Student: I have a nanobody against a DUF2218 domain-containing protein from Fulvimarina, and I want to learn what makes it better.
Target sequence: MPASSTTFQTENATRYKQAMAKHFGHKIPVEETESAAVLGFEIGSGTIAITGDGLALTASSASADDLATIEDVLERHLERFAFREEFPKLHWQRAEAGEEG
Starting nanobody: EVQLVESGGGLVQPGGSLRLSCAASGFPFLIYIMAWFRQAPGKEREGVSGIDLLLDRTYYADSVKGRFTISSDNAKNTVYLQMNSLRPEDTAVYYCARSKNYRSTPLLEEDFAYWGKGTLVTVSS

Here is the predicted structure of the unmutated complex.
């Protein structure tokens, strides 16, 4: 299954993860833990995970077009919540089906 | 199959109101930009209003701002356009459209891939 990942360095990882999880939870299934949120899109899945120096975002879907859609959704929403920070264009790294990590 | 079915058009006097509906089916509703476009006779189709359903963000052409309101009922996969204070220049066929992708520019016709057949709105005394 096509997958991709990216990172965003920030001191506000917990705040952004919580804000995104709350926002998406009004619209789609969300499983949230202390360190991560899993977003259940009809076309695939996304994750937002707290790391030592920020956030790790992942996307997965059965098709490249749907994968790109999930990347765009995650990035646009993170940018909205990080409006007080410089927000760089994220660089998503694509992976083959079954690749972890 | 993607389907967008507009309804609610008709003849109305200047200053009147109409509410358009767009019933959507055949695709994941929340992950696209939905928009209303319109085309008057002899003119190019132009963007009227758009909505990002996930981000809860709305967009309006300057010519309709303050008079038109876009909204949705996500449980019914339906987008609405409430048109108030209608003017003769609002006369057009109104089309519901779905974007190519989530990063599409709202109200830019080239970024929209699927279109309804349209509903006619005529504003005349």
């Amino acid at each position: 299954m096509p997958a991709s990942s990216t990172t965003f360095q920030t001191e506000n990882a917990t705040r952004y993860k919580q804000a995104m999880a709350k926002h998406f939870g009004h619209k789609i299934p969300v499983e949230e833990t202390e360190s991560a949120a899993v977003l259940g899109f009809e076309i695939g899945s996304g994750t937002i995970a707290i790391t030592g120096d920020g956030l790790a975002l992942t996307a997965s879907s059965a098709s490249a077009d749907d994968l790109a859609t999930i990347e765009d959704v995650l990035e646009r929403h993170l940018e909205r919540f990080a409006f007080r920070e410089e927000f760089p264009k994220l660089h998503w790294q694509r992976a083959e089906a079954g690749e972890e990590g | 199959e993607v389907q967008l079915v507009e309804s609610g058009g008709g003849l109305v006097q200047p200053g009147g109101s109409l509410r358009l509906s767009c019933a959507a089916s055949g695709f994941p509703f929340l992950i696209y930009i939905m928009a209303w476009f319109r085309q008057a006779p002899g003119k190019e189709r132009e963007g009227v209003s758009g909505i990002d359903l996930l981000l809860d963000r709305t967009y309006y052409a300057d010519s309709v701002k303050g008079r038109f309101t876009i909204s949705s009922d996500n449980a019914k996969n339906t987008v609405y356009l409430q048109m108030n204070s209608l003017r003769p220049e609002d006369t057009a066929v109104y089309y519901c459209a779905r974007s190519k992708n989530y990063r599409s520019t709202p109200l830019l016709e080239e970024d929209f891939a699927y279109w309804g057949k349209g509903t006619l709105v005529t504003v005349s005394s």
How does the starting design sit?

Tutor: Its three binding loops lie across helical target residues 23–27 and 69–80, and the short stretch around E42 and I43. In CDR1, P28 packs against E42, L30 against K27, and I31 against I43 and T69. In CDR2, D52 and D56 form salt bridges with the target's R76 and K27, while L53, L54 and L55 add packing and backbone hydrogen bonds. In CDR3, Y102 packs on D72, V73 and R76, and R103 pairs with D72 and E75. Numbers simply count along each chain; they aren't an antibody scheme. All the structures and binding outcomes here are computer estimates based on predicted interfaces, and nothing has been measured.

Student: The first round is Y102Q. Y102 is that CDR3 tyrosine, which also makes a backbone hydrogen bond to R76. Is the edit expected to increase the affinity of the binder for the target?

Tutor: No; a large decrease is expected. The model no longer places the loop reliably, so Q102's contacts can't be read. Glutamine is polar and has no aromatic ring, so it probably can't replace the tyrosine's broad packing.

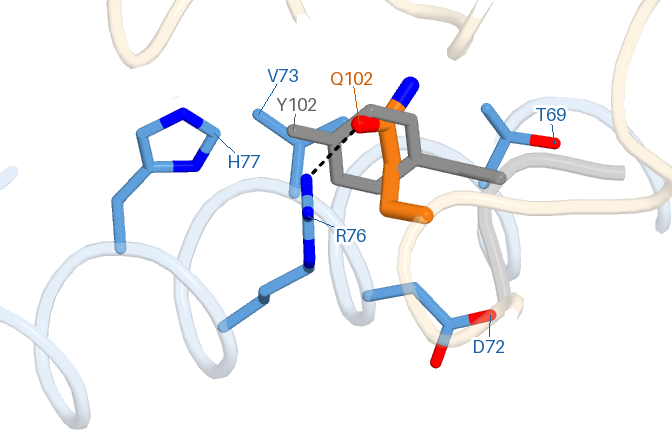
Y102Q in close-up, with the old side chain gray, the new one orange, and target residues T69, D72, V73, R76 and H77 blue. Only one of the repeated predictions is pictured each time, with dashes for its possible hydrogen bonds; the text counts only contacts that most of the models share.

Student: Next is P28E/Y102R, still on the starting design. P28 rests on the target's E42, and Y102 is the same tyrosine as before. What's the likely effect?

Tutor: Likely a large loss in predicted binding. Again there is no trustworthy placement to read. Both edits bring charge close to like charge, glutamate near E42 and arginine near R76, which probably hurts. The round can't divide the blame between them.

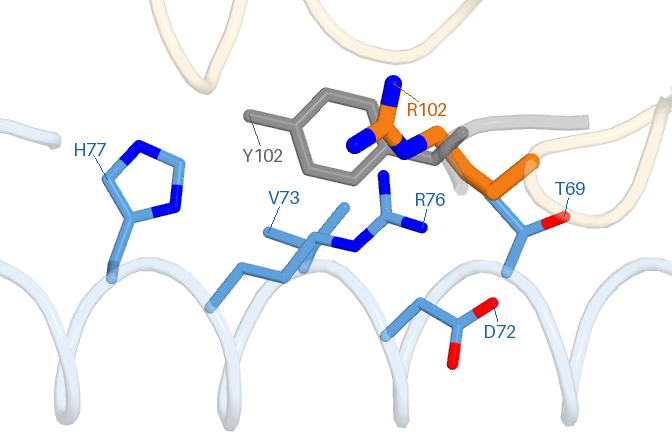
The Y102R edit in close-up, with target residues T69, D72, V73, R76 and H77.

Student: Now L30I. L30 is in CDR1 and packs on the target's K27. Is the variant worse at binding the target than the baseline?

Tutor: Yes, it is predicted to be worse, though not as drastically as the first two. The new contacts are uncertain. Isoleucine is just as greasy as leucine but branches closer to the backbone, so shape is the likelier issue.

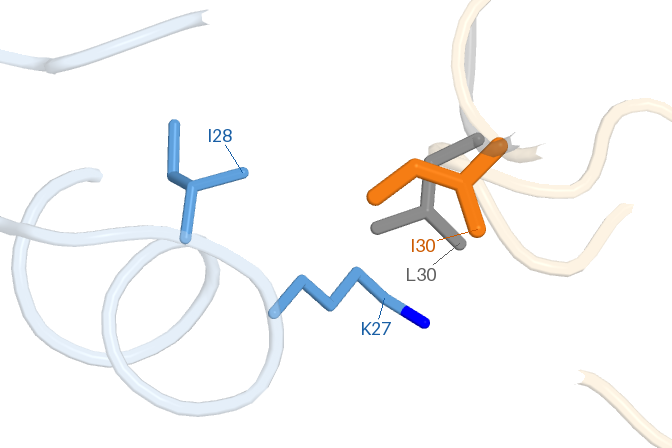
The L30I edit in close-up, with target residues K27 and I28.

Student: L55I makes the same swap in CDR2. L55 packs on H77 and R80, and its backbone hydrogen-bonds to R80. Does the edit reduce the binder's affinity for the target?

Tutor: Yes, affinity seems to decrease, and the predicted drop is large. The model gives no dependable pose. As at position 30, greasiness is kept and only shape changes, so leucine's shape probably matters here too.

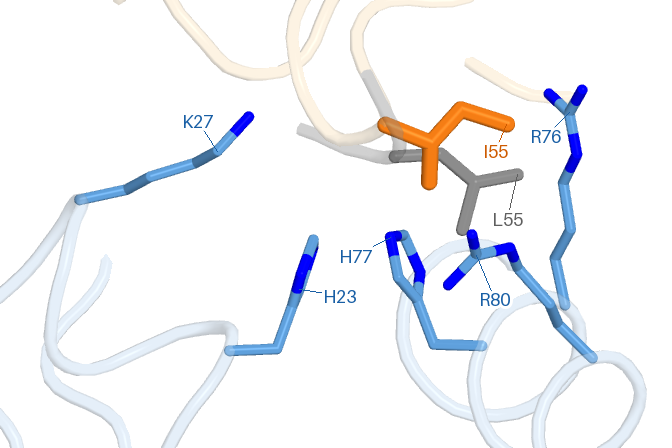
The L55I edit in close-up, with target residues H23, K27, R76, H77 and R80.

Student: The next round pairs I31V/L54N. I31 packs on I43 and T69; L54 packs on V73 and makes a backbone hydrogen bond to H23. Good or bad for binding?

Tutor: Bad, and strongly so, by prediction. The pose is too uncertain to show what replaces those contacts. Valine is smaller than isoleucine and asparagine is polar, so both edits probably give up nonpolar packing, but their shares can't be separated.

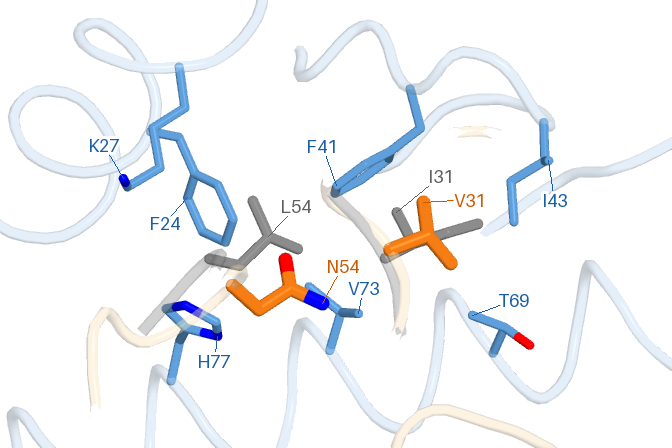
The I31V and L54N edits laid onto the earlier design's pose, with target residues F24, K27, F41, I43, T69, V73 and H77.

Student: Then I31L, alone. Is it expected to increase the affinity of the binder for the target?

Tutor: Yes, an increase is expected, so I31L joins the baseline. L31 still packs on I43 and T69. Elsewhere, L54 now also packs on H77, while L55 loses its backbone hydrogen bond to R80. Leucine's different branching may let the loop settle better, though the contacts at position 31 itself look unchanged.

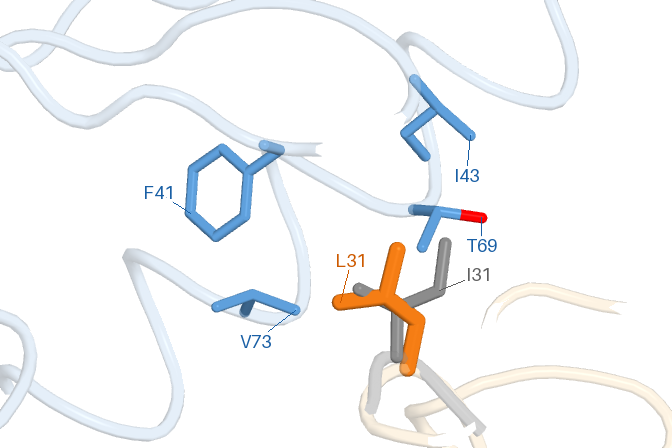
The I31L edit in close-up, with target residues F41, I43, T69 and V73.

Student: With L31 in place, the next edit is D52Y. D52 is the CDR2 aspartate in a salt bridge with R76. What's the likely effect?

Tutor: Likely a large loss in predicted binding. No reliable pose emerges. Tyrosine has no negative charge to pair with R76, and losing that salt bridge is the simplest explanation.

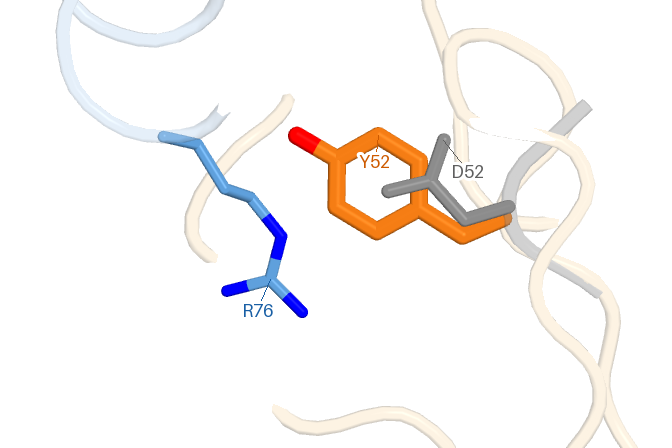
The D52Y edit laid onto the earlier design's pose, with target residue R76.

Student: L54F/D56K stays in CDR2. L54 now packs on F24, K27, V73 and H77, and D56 forms a salt bridge with K27. Is this variant worse at binding the target than the baseline?

Tutor: Yes, it is far worse in the predictions, and its pose can't be trusted. D56K sets a positive charge where a negative one paired with K27, so repulsion is a likely factor. Phenylalanine's bulk may also matter, but the round doesn't isolate it.

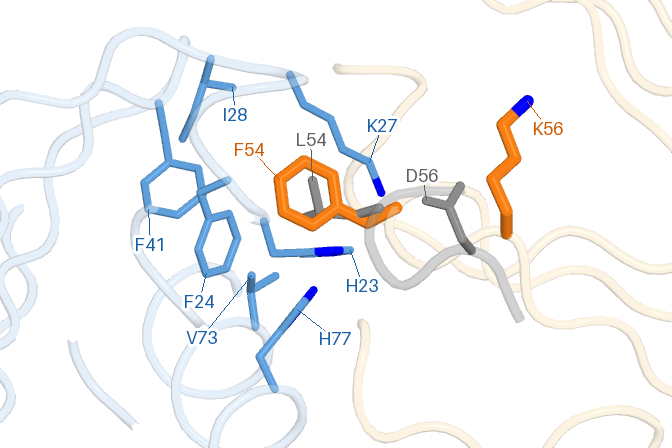
The L54F and D56K edits in close-up, with target residues H23, F24, K27, I28, F41, V73 and H77.

Student: S104G is a CDR3 edit at a serine with no steady contact to the target. Does it reduce the binder's affinity?

Tutor: Yes, affinity seems to decrease, plainly but not drastically, in the model. G104 only brushes R76. The contacts don't explain the drop; glycine's extra flexibility could unsettle the loop, but that is a guess.

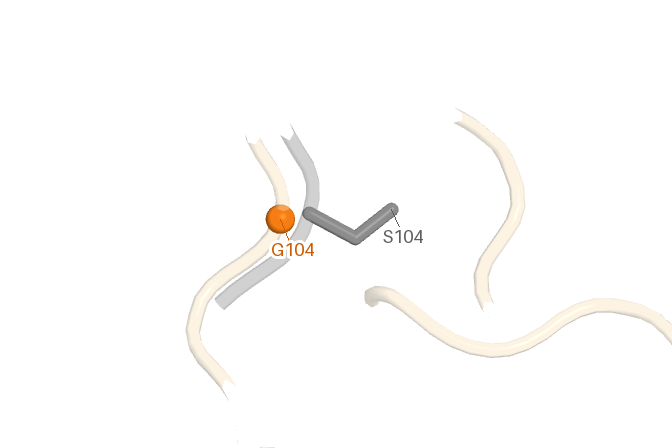
The S104G edit in close-up, with no target residue near enough to be drawn.

Student: Now L54H/R103A. L54 keeps the contacts you described, and R103 packs on D72 and forms a salt bridge with it. Good or bad for binding?

Tutor: Bad, with a large predicted loss and no dependable pose. Histidine is more polar than leucine, and alanine can't form R103's salt bridge. Either change could contribute, and the pairing hides how much.

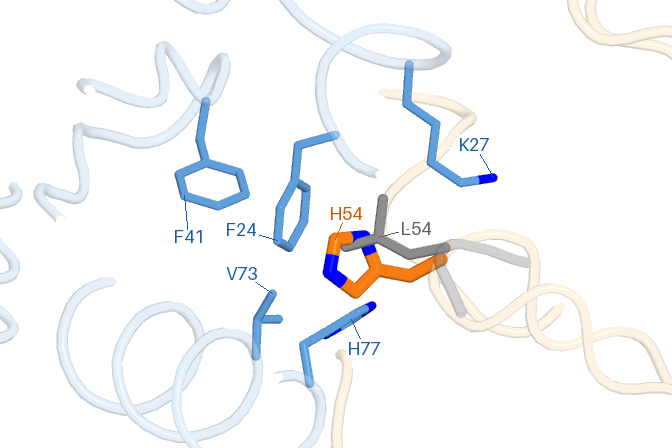
The L54H edit in close-up, with target residues F24, K27, F41, V73 and H77.

Student: Position 54 comes up again in L54M/T105G. T105, in CDR3, has no steady target contact. Is the pair expected to increase the affinity of the binder for the target?

Tutor: Yes, an increase is expected, and both edits enter the baseline. M54 packs on F24, K27, F41 and H77, and its backbone now hydrogen-bonds to H77 as well as H23. Y102 gives up packing on H77. Methionine is long, flexible and nonpolar, which probably suits this patch. G105 still has no steady contact, but its share of the gain remains unknown.

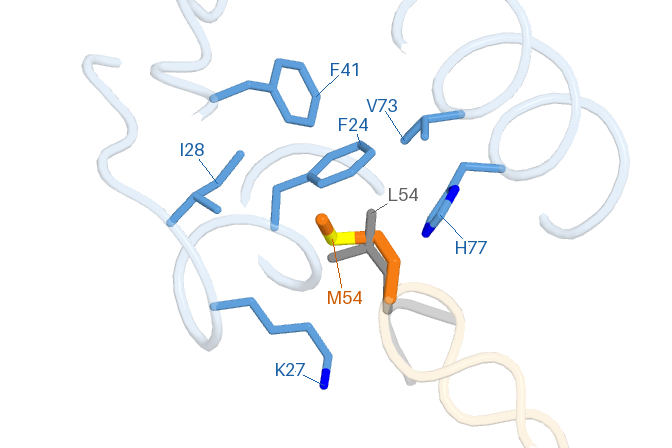
The L54M edit in close-up, with target residues F24, K27, I28, F41, V73 and H77.

Student: On that new baseline comes L31Q/S104T. L31 packs on F41 and I43, and S104 lightly grazes R76. What's the likely effect?

Tutor: Likely a large loss in predicted binding, with no pose worth reading. Glutamine puts a polar group where leucine met nonpolar F41 and I43, a probable cost. S104T's part can't be told apart.

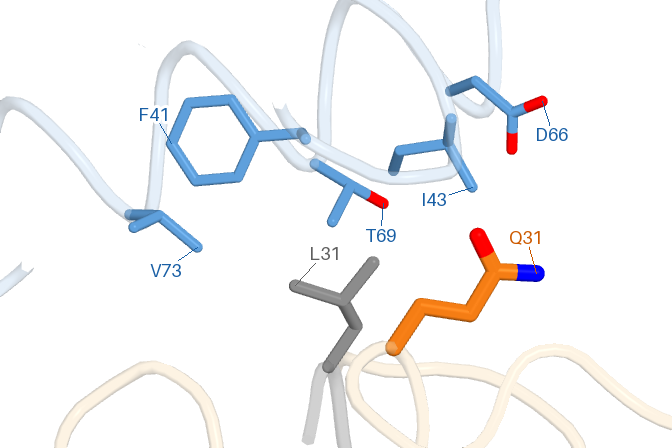
The L31Q edit in close-up, with target residues F41, I43, D66, T69 and V73.

Student: Y102W keeps an aromatic ring at the CDR3 tyrosine, which packs on D72, V73 and R76. Is the variant worse at binding the target than the baseline?

Tutor: Yes, it is predicted to be worse, by a clear margin. W102 makes only slight contact with D72. L31 gains packing on V73, and Y32 packs on and hydrogen-bonds to T69, but M54 loses F41 and its backbone hydrogen bond to H77. Tryptophan is bulkier, so an aromatic ring alone is probably not enough; tyrosine's size seems to matter.

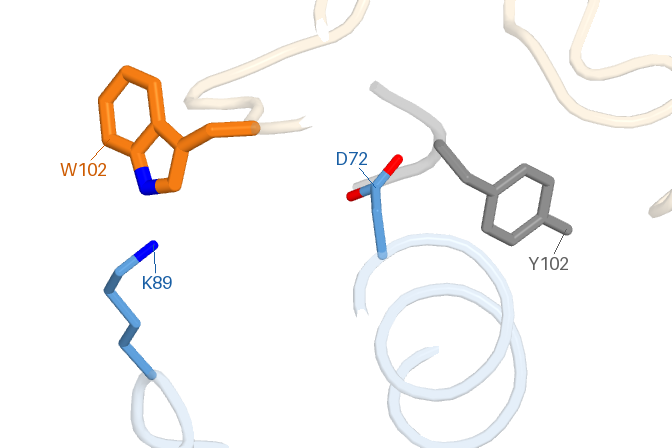
The Y102W edit, with the old binder laid onto the new pose, and target residues D72 and K89.

Student: S104G/L108S changes two CDR3 residues. S104 barely reaches R76, and L108 has no steady target contact. Does the pair reduce the binder's affinity for the target?

Tutor: Yes, affinity seems to decrease, by a large predicted amount. Neither new residue holds a steady contact. L31 and Y32 again gain contacts with V73 and T69, but M54 loses F41 and the H77 hydrogen bond, and Y102 loses D72. The binder seems to settle differently, though the contacts don't say which edit causes it.

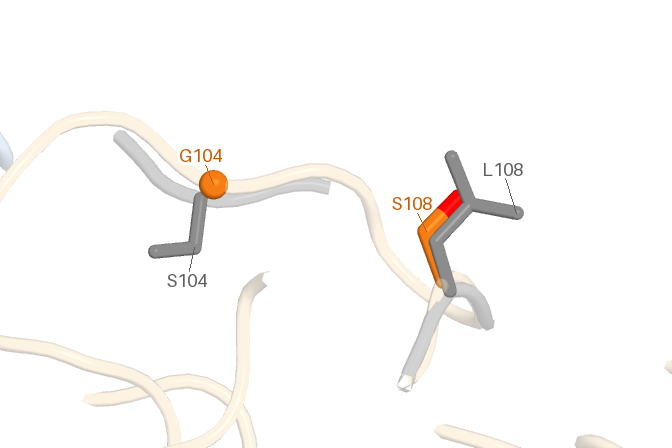
The S104G and L108S edits, with the old binder laid onto the new pose and no target residue near enough to be drawn.

Student: Y32K/D111E also touches two residues without steady target contacts, one in CDR1 and one in CDR3. Good or bad for binding?

Tutor: Bad, by a plain predicted margin. K32 and E111 make no steady contacts either, so the interface offers no explanation, and the two edits can't be separated.

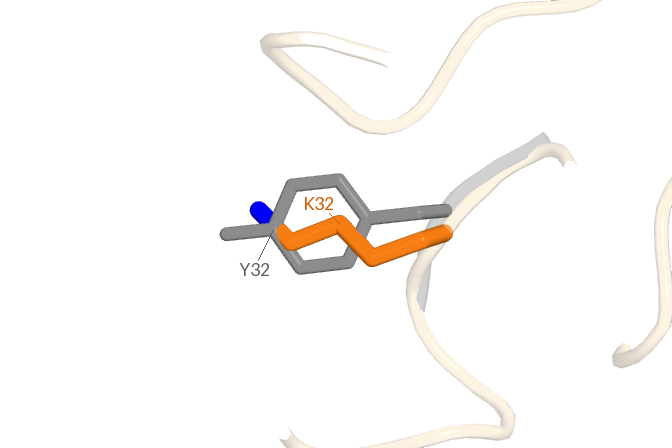
The Y32K edit in close-up, with no target residue near enough to be drawn.

Student: P28N returns to the CDR1 proline, which now packs on E42 and I43. Is it expected to increase the affinity of the binder for the target?

Tutor: No; a large decrease is expected. N28 does hydrogen-bond to E42, and N101's side chain gains one to the backbone of D65. But the packing on I43 goes, M54 loses F41 and the H77 hydrogen bond, and Y102 loses D72. One new polar contact probably doesn't repay the lost nonpolar packing.

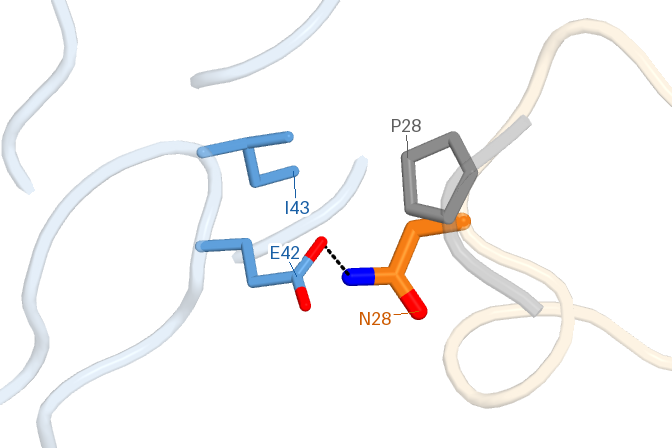
The P28N edit in close-up, with target residues E42 and I43.

Student: So which design ends up best?

Tutor: The baseline carrying I31L/L54M/T105G, which is predicted to bind far better than the starting design.
Final design: EVQLVESGGGLVQPGGSLRLSCAASGFPFLLYIMAWFRQAPGKEREGVSGIDLMLDRTYYADSVKGRFTISSDNAKNTVYLQMNSLRPEDTAVYYCARSKNYRSGPLLEEDFAYWGKGTLVTVSS

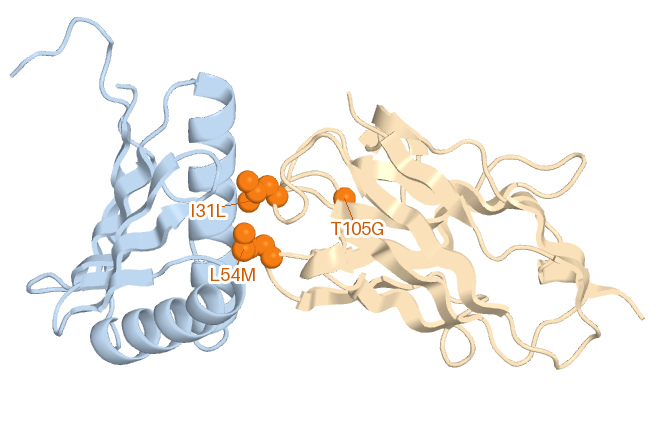
The whole final complex, with the target pale blue, the binder pale orange, and the side chains that differ from the start as orange spheres.

Student: What does this target want from a binder, then?

Tutor: The predictions favor nonpolar side chains of the right shape in CDR1 and CDR2, held in place by well-matched charges. At 28, keep proline against E42 and I43; asparagine's hydrogen bond doesn't compensate. At 31, leucine is favored over isoleucine, and at 30 and 55 leucine is again the better choice. At 54, a long, flexible, nonpolar methionine looks best, though it was only tested alongside T105G.

For charge, the target's R76 and K27 call for acidic partners. D52 has the clearest support, since D52Y fails alone; D56 and R103, which pairs with D72, make sensible salt bridges but were only changed alongside other edits. At 102, keep tyrosine: glutamine and tryptophan each lose predicted binding alone, and arginine does so alongside P28E.

Avoid polar replacements in the nonpolar patch, like charges facing each other, and the assumption that a residue without contacts is free to change. S104G is predicted to hurt even by itself, for reasons the contacts don't reveal.